Engineer: The target is a rubrerythrin diiron-binding domain-containing protein from Clostridium.

Target sequence: MDNLKAEVRKSFRTEMFAFGLYTVLGKQYKNFKPNFGEHLQEAGKQEHMHGRIFKHFYQKQYNIELKEEKVCIAVGKCVGHMLRPMPLNKKLKMISDNEAKVSVEIEKKIAEGGNKDYIKALKRILPDEIAHSKIYSEAFEAK

Starting antibody Fv: VH: QVQLVQSGAEVKKPGESVKVSCKASGYTFTDYLMHWVRQAPGQGLEWMGWIYAKSGYTQYNEKFKGRVTITADKSTSTAYMELSSLRSEDTAVYYCARYGLGLLYWGQGTTVTVSS VL: DIQMTQSPSSLSASVGDRVTITCKASQNIYGALAWYQQKPGKAPKLLISSADTLQSGVPSRFSGSGSGTDFTLTISSLQPEDFATYFCQQSADLPYTFGQGTKVEIK

A model of the two together, with the target as the first chain:
């Protein structure tokens, strides 16, 4: 049983969802602080690239096309709109905490080893996820 | 303010090693990756690797295969890059840089000259 | 490794000119491209990340565009302080790689 196949597909979906979410939040909070909206949208572009890295790996490794990119992005955008009533500090903390958990999961997968191309992809993605985990503290706790 | 202060210039002979330091201040050192990049005289930039000081994880450019070691001392907020078996083509300015979301801070650079 | 090719390798321009520098990747880098400015004896300065995101404190006359393999840095009205060497850098795949640079000189 190739559990990696399912894991990569889930990672692809999660990243595309995150792109949609960050895109909406970046627009909603354009004026919160100078460049804040742009930085959220940049985080979203990084998640989009991560999703495409996982998509490329999946399609090359398994010779199967992943077609659900647009749907996952749309779901992320929908969630971003549904979260509008939540205060920014609360939703940003939730997002940053989730990104921190994701980075820990990536570190564990790298340490476990396995498929070399997949591990290389994880090592490329890890720096960005660590940076995303600091968005809340930079917005609300940085001097 | 974020600051990265590097150690001073070095003159080395082929076959020796060099260890460049990069002391970080103005942020939580363990929260961000530190990258090392070099630039030979009159040439472009070359990425050498990174370290995540929190975990000790590193990633290296395979070009340097076994010659580069990047380390970090959390207690002094200092990253180190050591390059061994030096060659004349290793003559360059070596930079540390903190990678982050939309922000990148560079050290002042450390000139390493390798000559016989 | 992903090869990054900049053009032109150098150009001469006058204050007020519109300057365009291109960067081509040997394979799809999506939008994972940064532009740096470097003056002699100084560390590079990040101008633009993710192809088109202008960094804080960088003048609005700088802009970036592109996706996939073809990218452009534009300076809409060249100023005296803009005479420098410009580098692109991809971060889509390891190792990260830089273009060889474009030197912008005073005419």
């Amino acid at each position: 049983m190739d559990n990696l196949k399912a894991e990569v597909r889930k990672s692809f979906r999660t990243e595309m969802f995150a792109f949609g979410l960050y895109t909406v939040l970046g627009k909603q909070y354009k004026n919160f602080k100078p460049n804040f909206g742009e930085h959220l949208q940049e985080a979203g572009k990084q998640e989009h690239m991560h999703g495409r890295i996982f998509k490329h790996f999946y399609q090359k490794q398994y010779n199967i096309e992943l077609k659900e990119e647009k749907v996952c992005i749309a779901v992320g955008k929908c969630v971003g709109h549904m979260l509008r009533p939540m205060p920014l500090n609360k939703k940003l903390k939730m997002i940053s905490d989730n990104e921190a958990k994701v980075s820990v999961e990536i570190e564990k997968k790298i340490a476990e080893g396995g498929n070399k191309d997949y591990i290389k992809a994880l090592k490329r993605i890890l720096p960005d996820e660590i940076a995303h985990s600091k968005i809340y503290s930079e917005a609300f706790e940085a001097k | 303010q974020v600051q990265l202060v590097q150690s001073g210039a070095e003159v080395k002979k082929p076959g020796e090693s060099v260890k460049v330091s990069c002391k970080a201040s103005g942020y939580t050192f363990t929260d961000y990756l530190m990258h090392w990049v070099r630039q030979a005289p009159g040439q472009g930039l070359e990425w050498m690797g990174w370290i995540y000081a929190k975990s000790g994880y590193t990633q290296y450019n395979e070009k340097f295969k076994g010659r580069v070691t990047i380390t970090a001392d959390k207690s002094t907020s200092t990253a180190y890059m050591e390059l061994s078996s030096l060659r004349s083509e290793d003559t360059a300015v070596y930079y540390c840089a903190r990678y982050g979301l939309g922000l990148l801070y560079w050290g002042q650079g450390t000139t390493v000259t390798v000559s016989s | 490794d992903i090869q990054m090719t900049q053009s032109p390798s150098s150009l001469s321009a006058s204050v007020g000119d519109r300057v365009t520098i291109t960067c081509k990747a040997s394979q799809n880098i999506y939008g994972a491209l940064a532009w740096y400015q470097q003056k002699p004896g100084k560390a590079p300065k990040l101008l633009i990340s993710s192809a088109d995101t202008l960094q804080s404190g960088v003048p609005s006359r700088f802009s970036g565009s592109g996706s996939g393999t073809d990218f452009t840095l534009t300076i809409s009205s060249l100023q005296p302080e803009d005479f420098a060497t410009y580098f692109c850098q991809q971060s889509a795949d390891l190792p990260y790689t830089f273009g060889q640079g474009t030197k912008v000189e005073i005419k």

Analyst: All structures and binding effects here are computed, not measured.

Engineer: Numbering each chain sequentially, what does heavy Met34 to Ile do?

Analyst: Predicted affinity is about the same. Neither side chain at this CDR-H1 position keeps in contact with the target. Heavy Gln59 settles against the target's Lys123 without evident benefit, so Met34 stays.

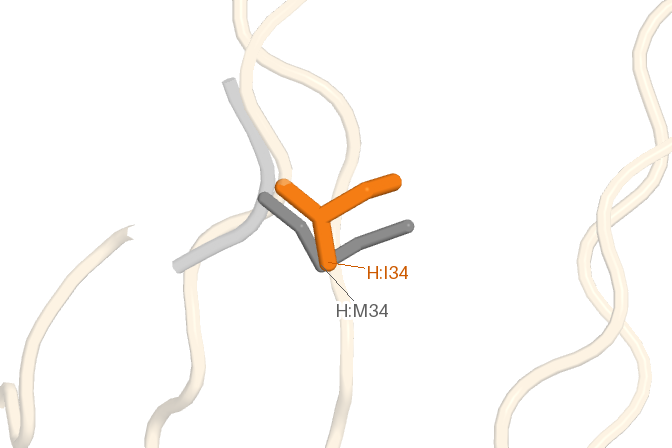
Heavy Met34 to Ile, with the old side chain gray and the new one orange; target residues, blue in other close-ups, are too distant to draw. These views use one predicted model apiece and draw its polar contacts as dashes; only those that persist from model to model count as bonds in the text.

Engineer: What about heavy Leu103 to Arg, in CDR-H3?

Analyst: This replacement is computed to be favorable and gives the best design so far. Neither leucine nor arginine has a lasting target contact. Heavy Gln59 again meets the target's Lys123, but that did not help the previous variant, so the contacts leave the gain unexplained.

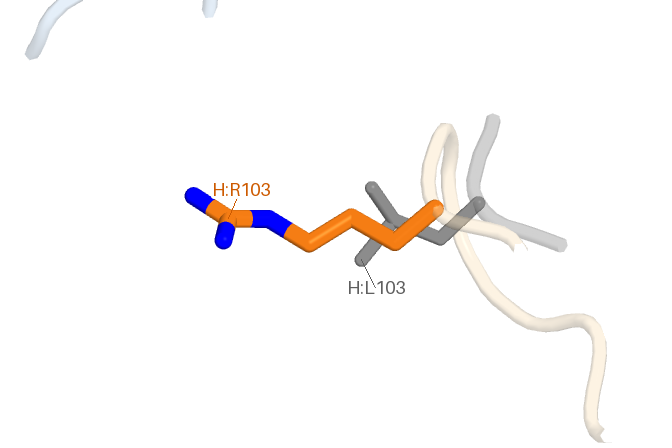
Heavy Leu103 to Arg, with no target residue near enough to draw.

Engineer: Suppose we add heavy Tyr99 to Leu and light Tyr30 to His.

Analyst: Predicted affinity is lower, and both are dropped. In CDR-L1, light Tyr30 lies against the target's Met49, Arg52 and Ile53, whereas the smaller histidine keeps only Arg52. In CDR-H3, heavy Leu99 gives up the tyrosine's faint contact with the target's Glu42 and Gln46. Light Ser50 also loses its hydrogen bond to that Glu42. Reduced hydrophobic coverage is a plausible cause, though either replacement could be responsible.

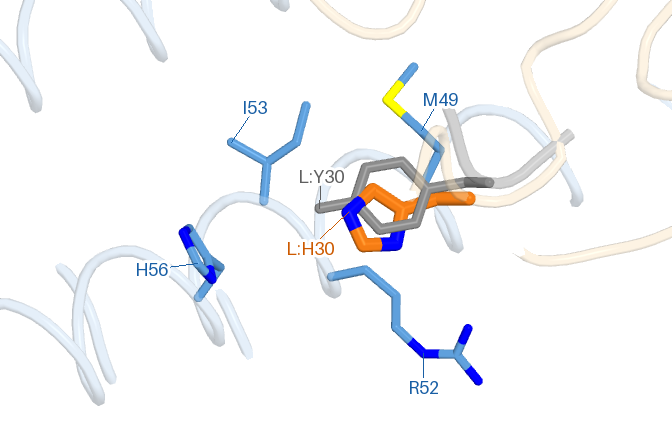
Light Tyr30 to His, beside target Met49, Arg52, Ile53 and His56.

Engineer: How does heavy Leu33 to Phe with light Leu94 to Lys fare?

Analyst: The pair is predicted to be very harmful and is discarded. In CDR-H1, heavy Phe33 adds the target's Leu126 to the existing Pro127 and Ile130 contacts, but heavy Trp50 loses Pro127 and heavy Ser55 loses its hydrogen bond to the target's Glu107. In CDR-L3, light Leu94 rests against the target's Lys123 and Arg124, while lysine holds neither. Charge repulsion there and crowding by the new ring are both possible, and this variant cannot separate them.

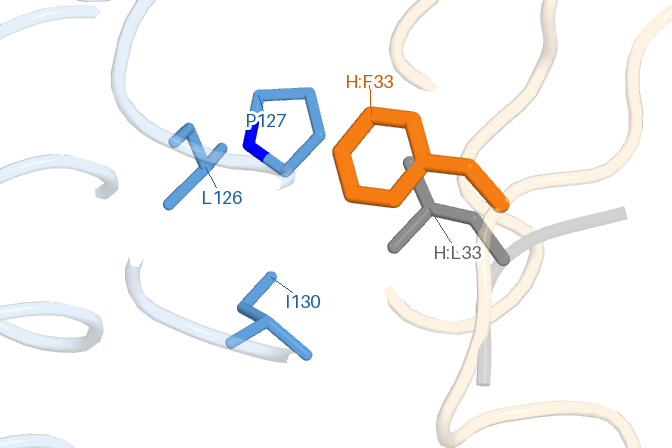
Heavy Leu33 to Phe, beside target Leu126, Pro127 and Ile130.

Engineer: And heavy Gly102 to Glu together with light Ala92 to Ser?

Analyst: Predicted affinity hardly moves, so neither is kept. In CDR-H3, glycine only grazes the target's His39 and Glu42. Glutamate makes firmer contact with His39 but brings negative charge near the target's Glu138, which may offset any gain. In CDR-L3, serine skims the target's Ile53 and Arg124 much as alanine does.

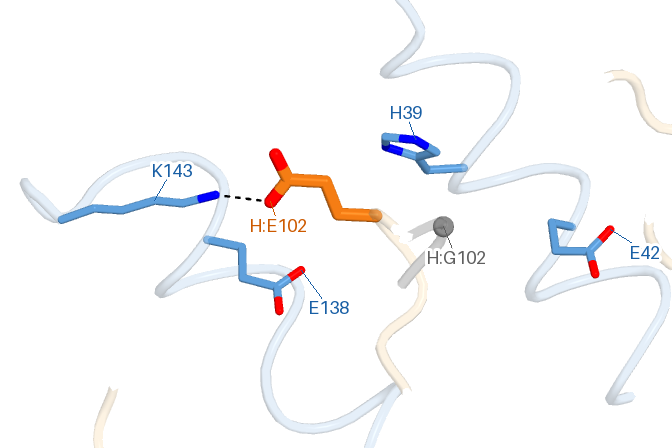
Heavy Gly102 to Glu, near target His39, Glu42 and Glu138.

Engineer: What happens with light Gly31 to Ser and light Leu94 to Tyr?

Analyst: This variant is computed to be favorable and becomes the best design so far. Light Tyr94 preserves leucine's contacts with the target's Lys123 and Arg124 and adds a hydrogen bond to the Lys123 backbone. An aromatic ring can lie along such long, positively charged side chains. The backbones of light Ser50 and light Ala92 also gain hydrogen bonds, to the target's Lys45 and Arg124 respectively. Light position 31, in CDR-L1, stays off the target either way, but serine could influence the loop's shape, so the credit belongs to the pair.

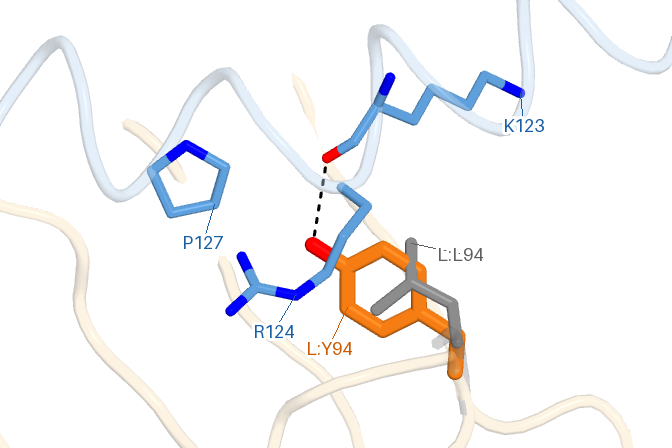
Light Leu94 to Tyr, beside target Lys123, Arg124 and Pro127.

Engineer: What does heavy Gly102 to Phe do?

Analyst: Predicted affinity is higher, making this the best design so far. Where glycine merely brushes the target's His39, the ring nestles among Phe36, His39, Ile135 and Glu138. It probably fills a partly hydrophobic space that glycine leaves empty. The rest of CDR-H3 engages more too: heavy Tyr99 meets the target's Ala131, and heavy Leu101 contacts Glu42 and hydrogen-bonds to His39 through its own backbone.

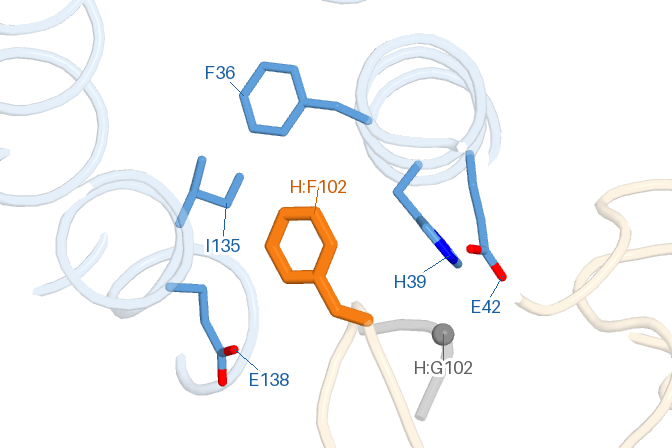
Heavy Gly102 to Phe, among target Phe36, His39, Glu42, Ile135 and Glu138.

Engineer: In CDR-H1, how about heavy Tyr32 to Phe?

Analyst: It is predicted to be harmless but no improvement, so tyrosine stays. The ring still sits against the target's Lys134 and Glu138, while the hydroxyl's hydrogen bond to Glu138 disappears. Heavy Arg98 forms a salt bridge with that glutamate, which may compensate.

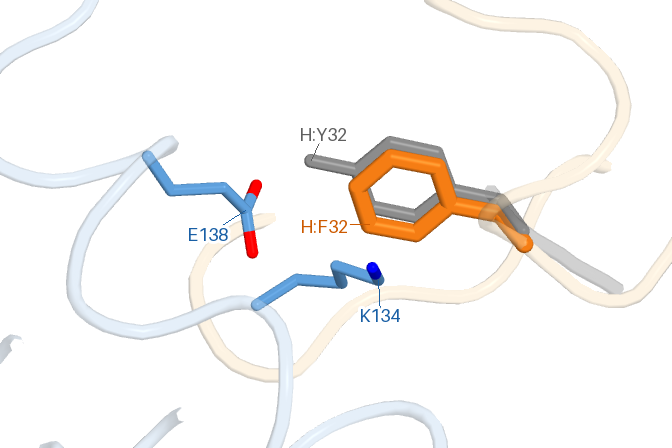
Heavy Tyr32 to Phe, beside target Lys134 and Glu138.

Engineer: And heavy Phe102 to Ser?

Analyst: That is computed to be unfavorable, and phenylalanine remains. Serine hydrogen-bonds to the target's Glu42 but abandons the ring's contacts with Phe36, His39, Ile135 and Glu138. Heavy Tyr99 also loses the target's Ala131. A small polar group apparently cannot make up for the buried ring.

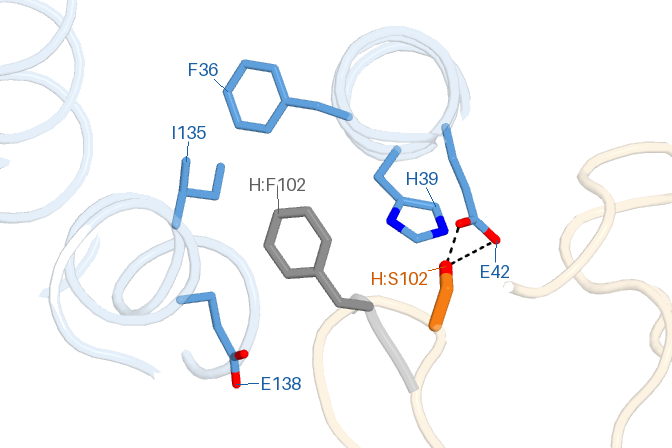
Heavy Phe102 to Ser, among target Phe36, His39, Glu42, Ile135 and Glu138.

Engineer: What comes of light Tyr96 to Phe, in CDR-L3?

Analyst: Predicted affinity is essentially level, so it is not adopted. Tyrosine lightly touches the target's Arg124 and Pro127, and phenylalanine sits more firmly against Arg124. The hydroxyl seems to matter little.

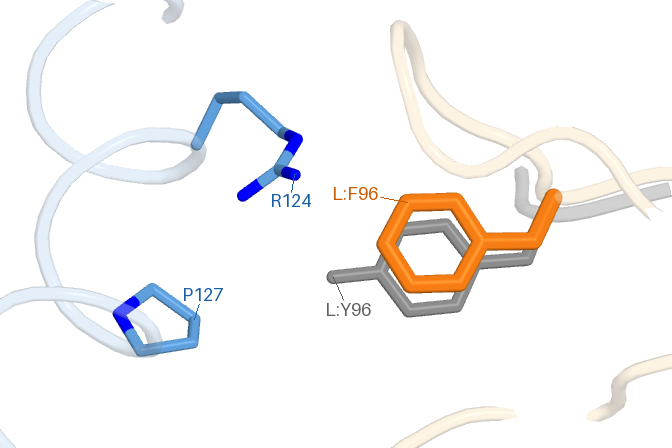
Light Tyr96 to Phe, near target Arg124 and Pro127.

Engineer: Does heavy Gln59 to Lys change anything?

Analyst: The replacement is computed to be neutral and is left out. Both CDR-H2 side chains only graze the target's Lys123, perhaps too loosely for the added positive charge to matter.

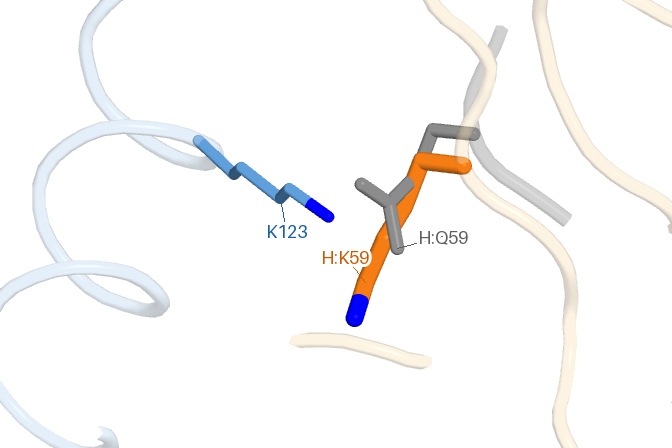
Heavy Gln59 to Lys, near target Lys123.

Engineer: What about light Ser50 to Glu, in CDR-L2?

Analyst: Predicted affinity stays about where it is, and serine is retained. Glutamate trades serine's hydrogen bond to the target's Glu42 for a close approach of like charges. It also leans against the target's Lys45 and keeps the backbone hydrogen bond to it, so the effects may cancel.

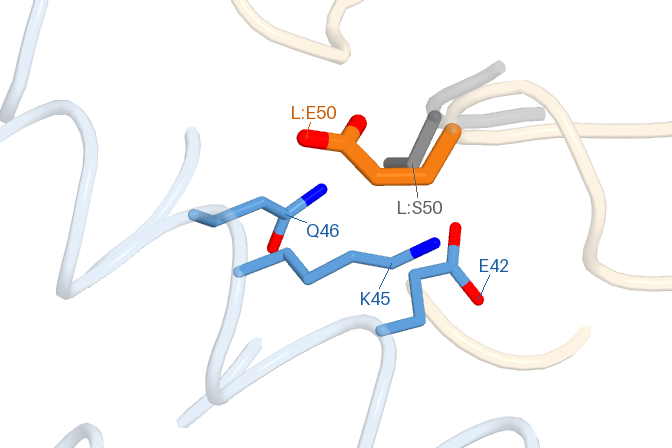
Light Ser50 to Glu, beside target Glu42, Lys45 and Gln46.

Engineer: In the same loop, how does light Asp52 to Gln do?

Analyst: It is predicted to be harmless, with no gain, so aspartate stays. The salt bridge with the target's Lys45 gives way to a glancing contact. Surface salt bridges compete with water, which may be why this one seems dispensable.

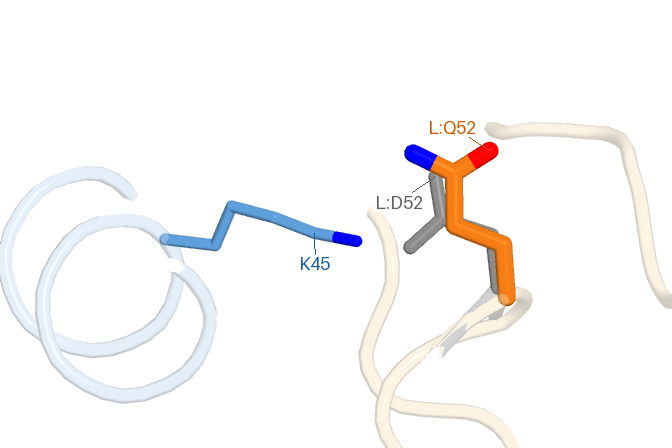
Light Asp52 to Gln, beside target Lys45.

Engineer: Suppose heavy Tyr57 to Ile comes with heavy Tyr99 to Trp.

Analyst: Together they are computed to be neutral, and neither is carried forward. In CDR-H2, isoleucine keeps the target's Ile110 and exchanges Leu126 for Glu107. Heavy Trp99, despite its size, loses tyrosine's contact with the target's Ala131. Heavy Thr58 gains a backbone hydrogen bond to the target's Lys123, so gains and losses may balance.

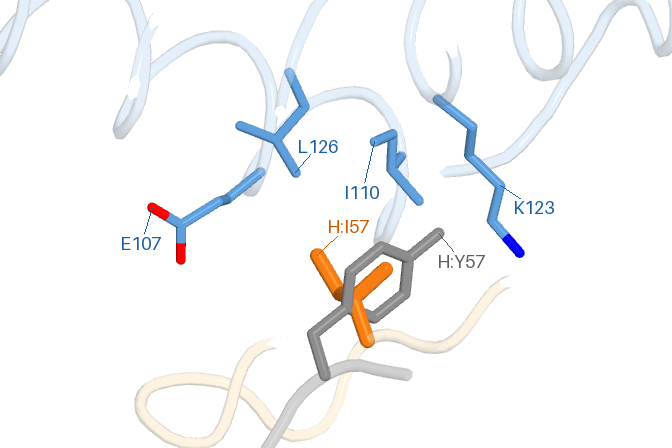
Heavy Tyr57 to Ile, near target Glu107, Ile110, Lys123 and Leu126.

Engineer: What does light Tyr94 to Phe show?

Analyst: There is little change in predicted affinity, and tyrosine stays. Phenylalanine still lies against the target's Lys123 and Arg124 but cannot hydrogen-bond to the Lys123 backbone. That suggests any benefit from this position owes more to the ring than to the hydroxyl.

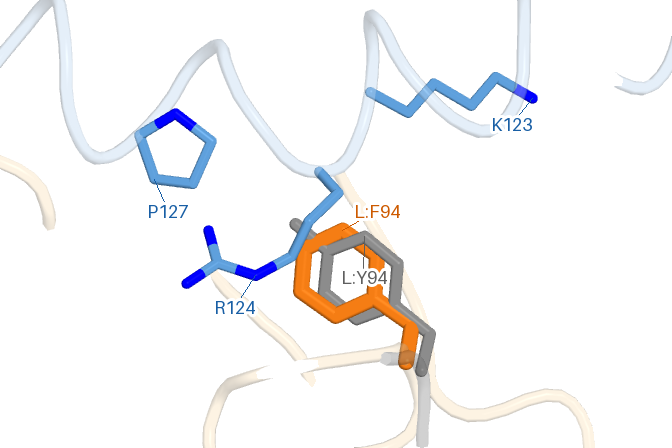
Light Tyr94 to Phe, beside target Lys123, Arg124 and Pro127.

Engineer: And heavy Trp50 to Asn, in CDR-H2?

Analyst: This is predicted to be harmless without helping, so tryptophan remains. Asparagine loses the contact with the target's Pro127, while light Ala32 gains one with the target's Met49. Even this large ring appears not to be essential.

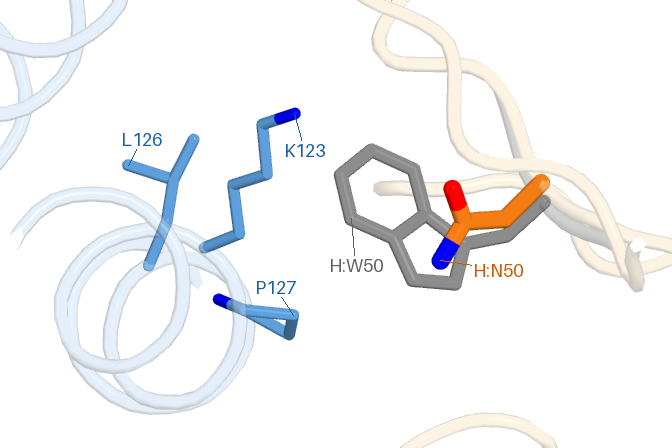
Heavy Trp50 to Asn, near target Lys123, Leu126 and Pro127.

Engineer: Which design comes out best overall?

Analyst: The one carrying heavy Leu103 to Arg, heavy Gly102 to Phe, light Gly31 to Ser and light Leu94 to Tyr. Its predicted affinity is far higher than the starting design's, and its interface is modelled with confidence.

Final sequences: VH: QVQLVQSGAEVKKPGESVKVSCKASGYTFTDYLMHWVRQAPGQGLEWMGWIYAKSGYTQYNEKFKGRVTITADKSTSTAYMELSSLRSEDTAVYYCARYGLFRLYWGQGTTVTVSS VL: DIQMTQSPSSLSASVGDRVTITCKASQNIYSALAWYQQKPGKAPKLLISSADTLQSGVPSRFSGSGSGTDFTLTISSLQPEDFATYFCQQSADYPYTFGQGTKVEIK

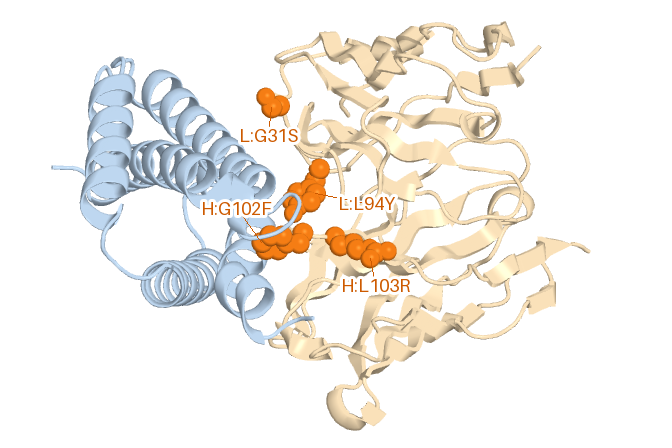
The final complex, with the target pale blue, the binder pale orange and side chains that differ from the start as orange spheres.

Engineer: So what does this target want from a binder?

Analyst: The predictions favor aromatic side chains against its helices. The clearest case is phenylalanine at heavy 102, among the target's Phe36, His39, Ile135 and Glu138, with heavy Leu101 engaged alongside. With less certainty, since the evidence involves paired replacements, they favor tyrosine or phenylalanine at light 94 along the target's Lys123 and Arg124, and tyrosine at light 30 over its Met49 and Arg52. Arginine at heavy 103 is favored for unexplained reasons, and light Ser31 is supported only in combination.

Heavy Tyr32 and Leu33 cover the target's Lys134 and Pro127 respectively, and light Ser50 and Asp52 meet its Glu42 and Lys45, but the individual side-chain hydrogen bonds and salt bridge removed here appear replaceable. The predictions argue against shrinking heavy Phe102 to serine, against pairing light His30 with heavy Leu99, and most strongly against combining heavy Phe33 with light Lys94.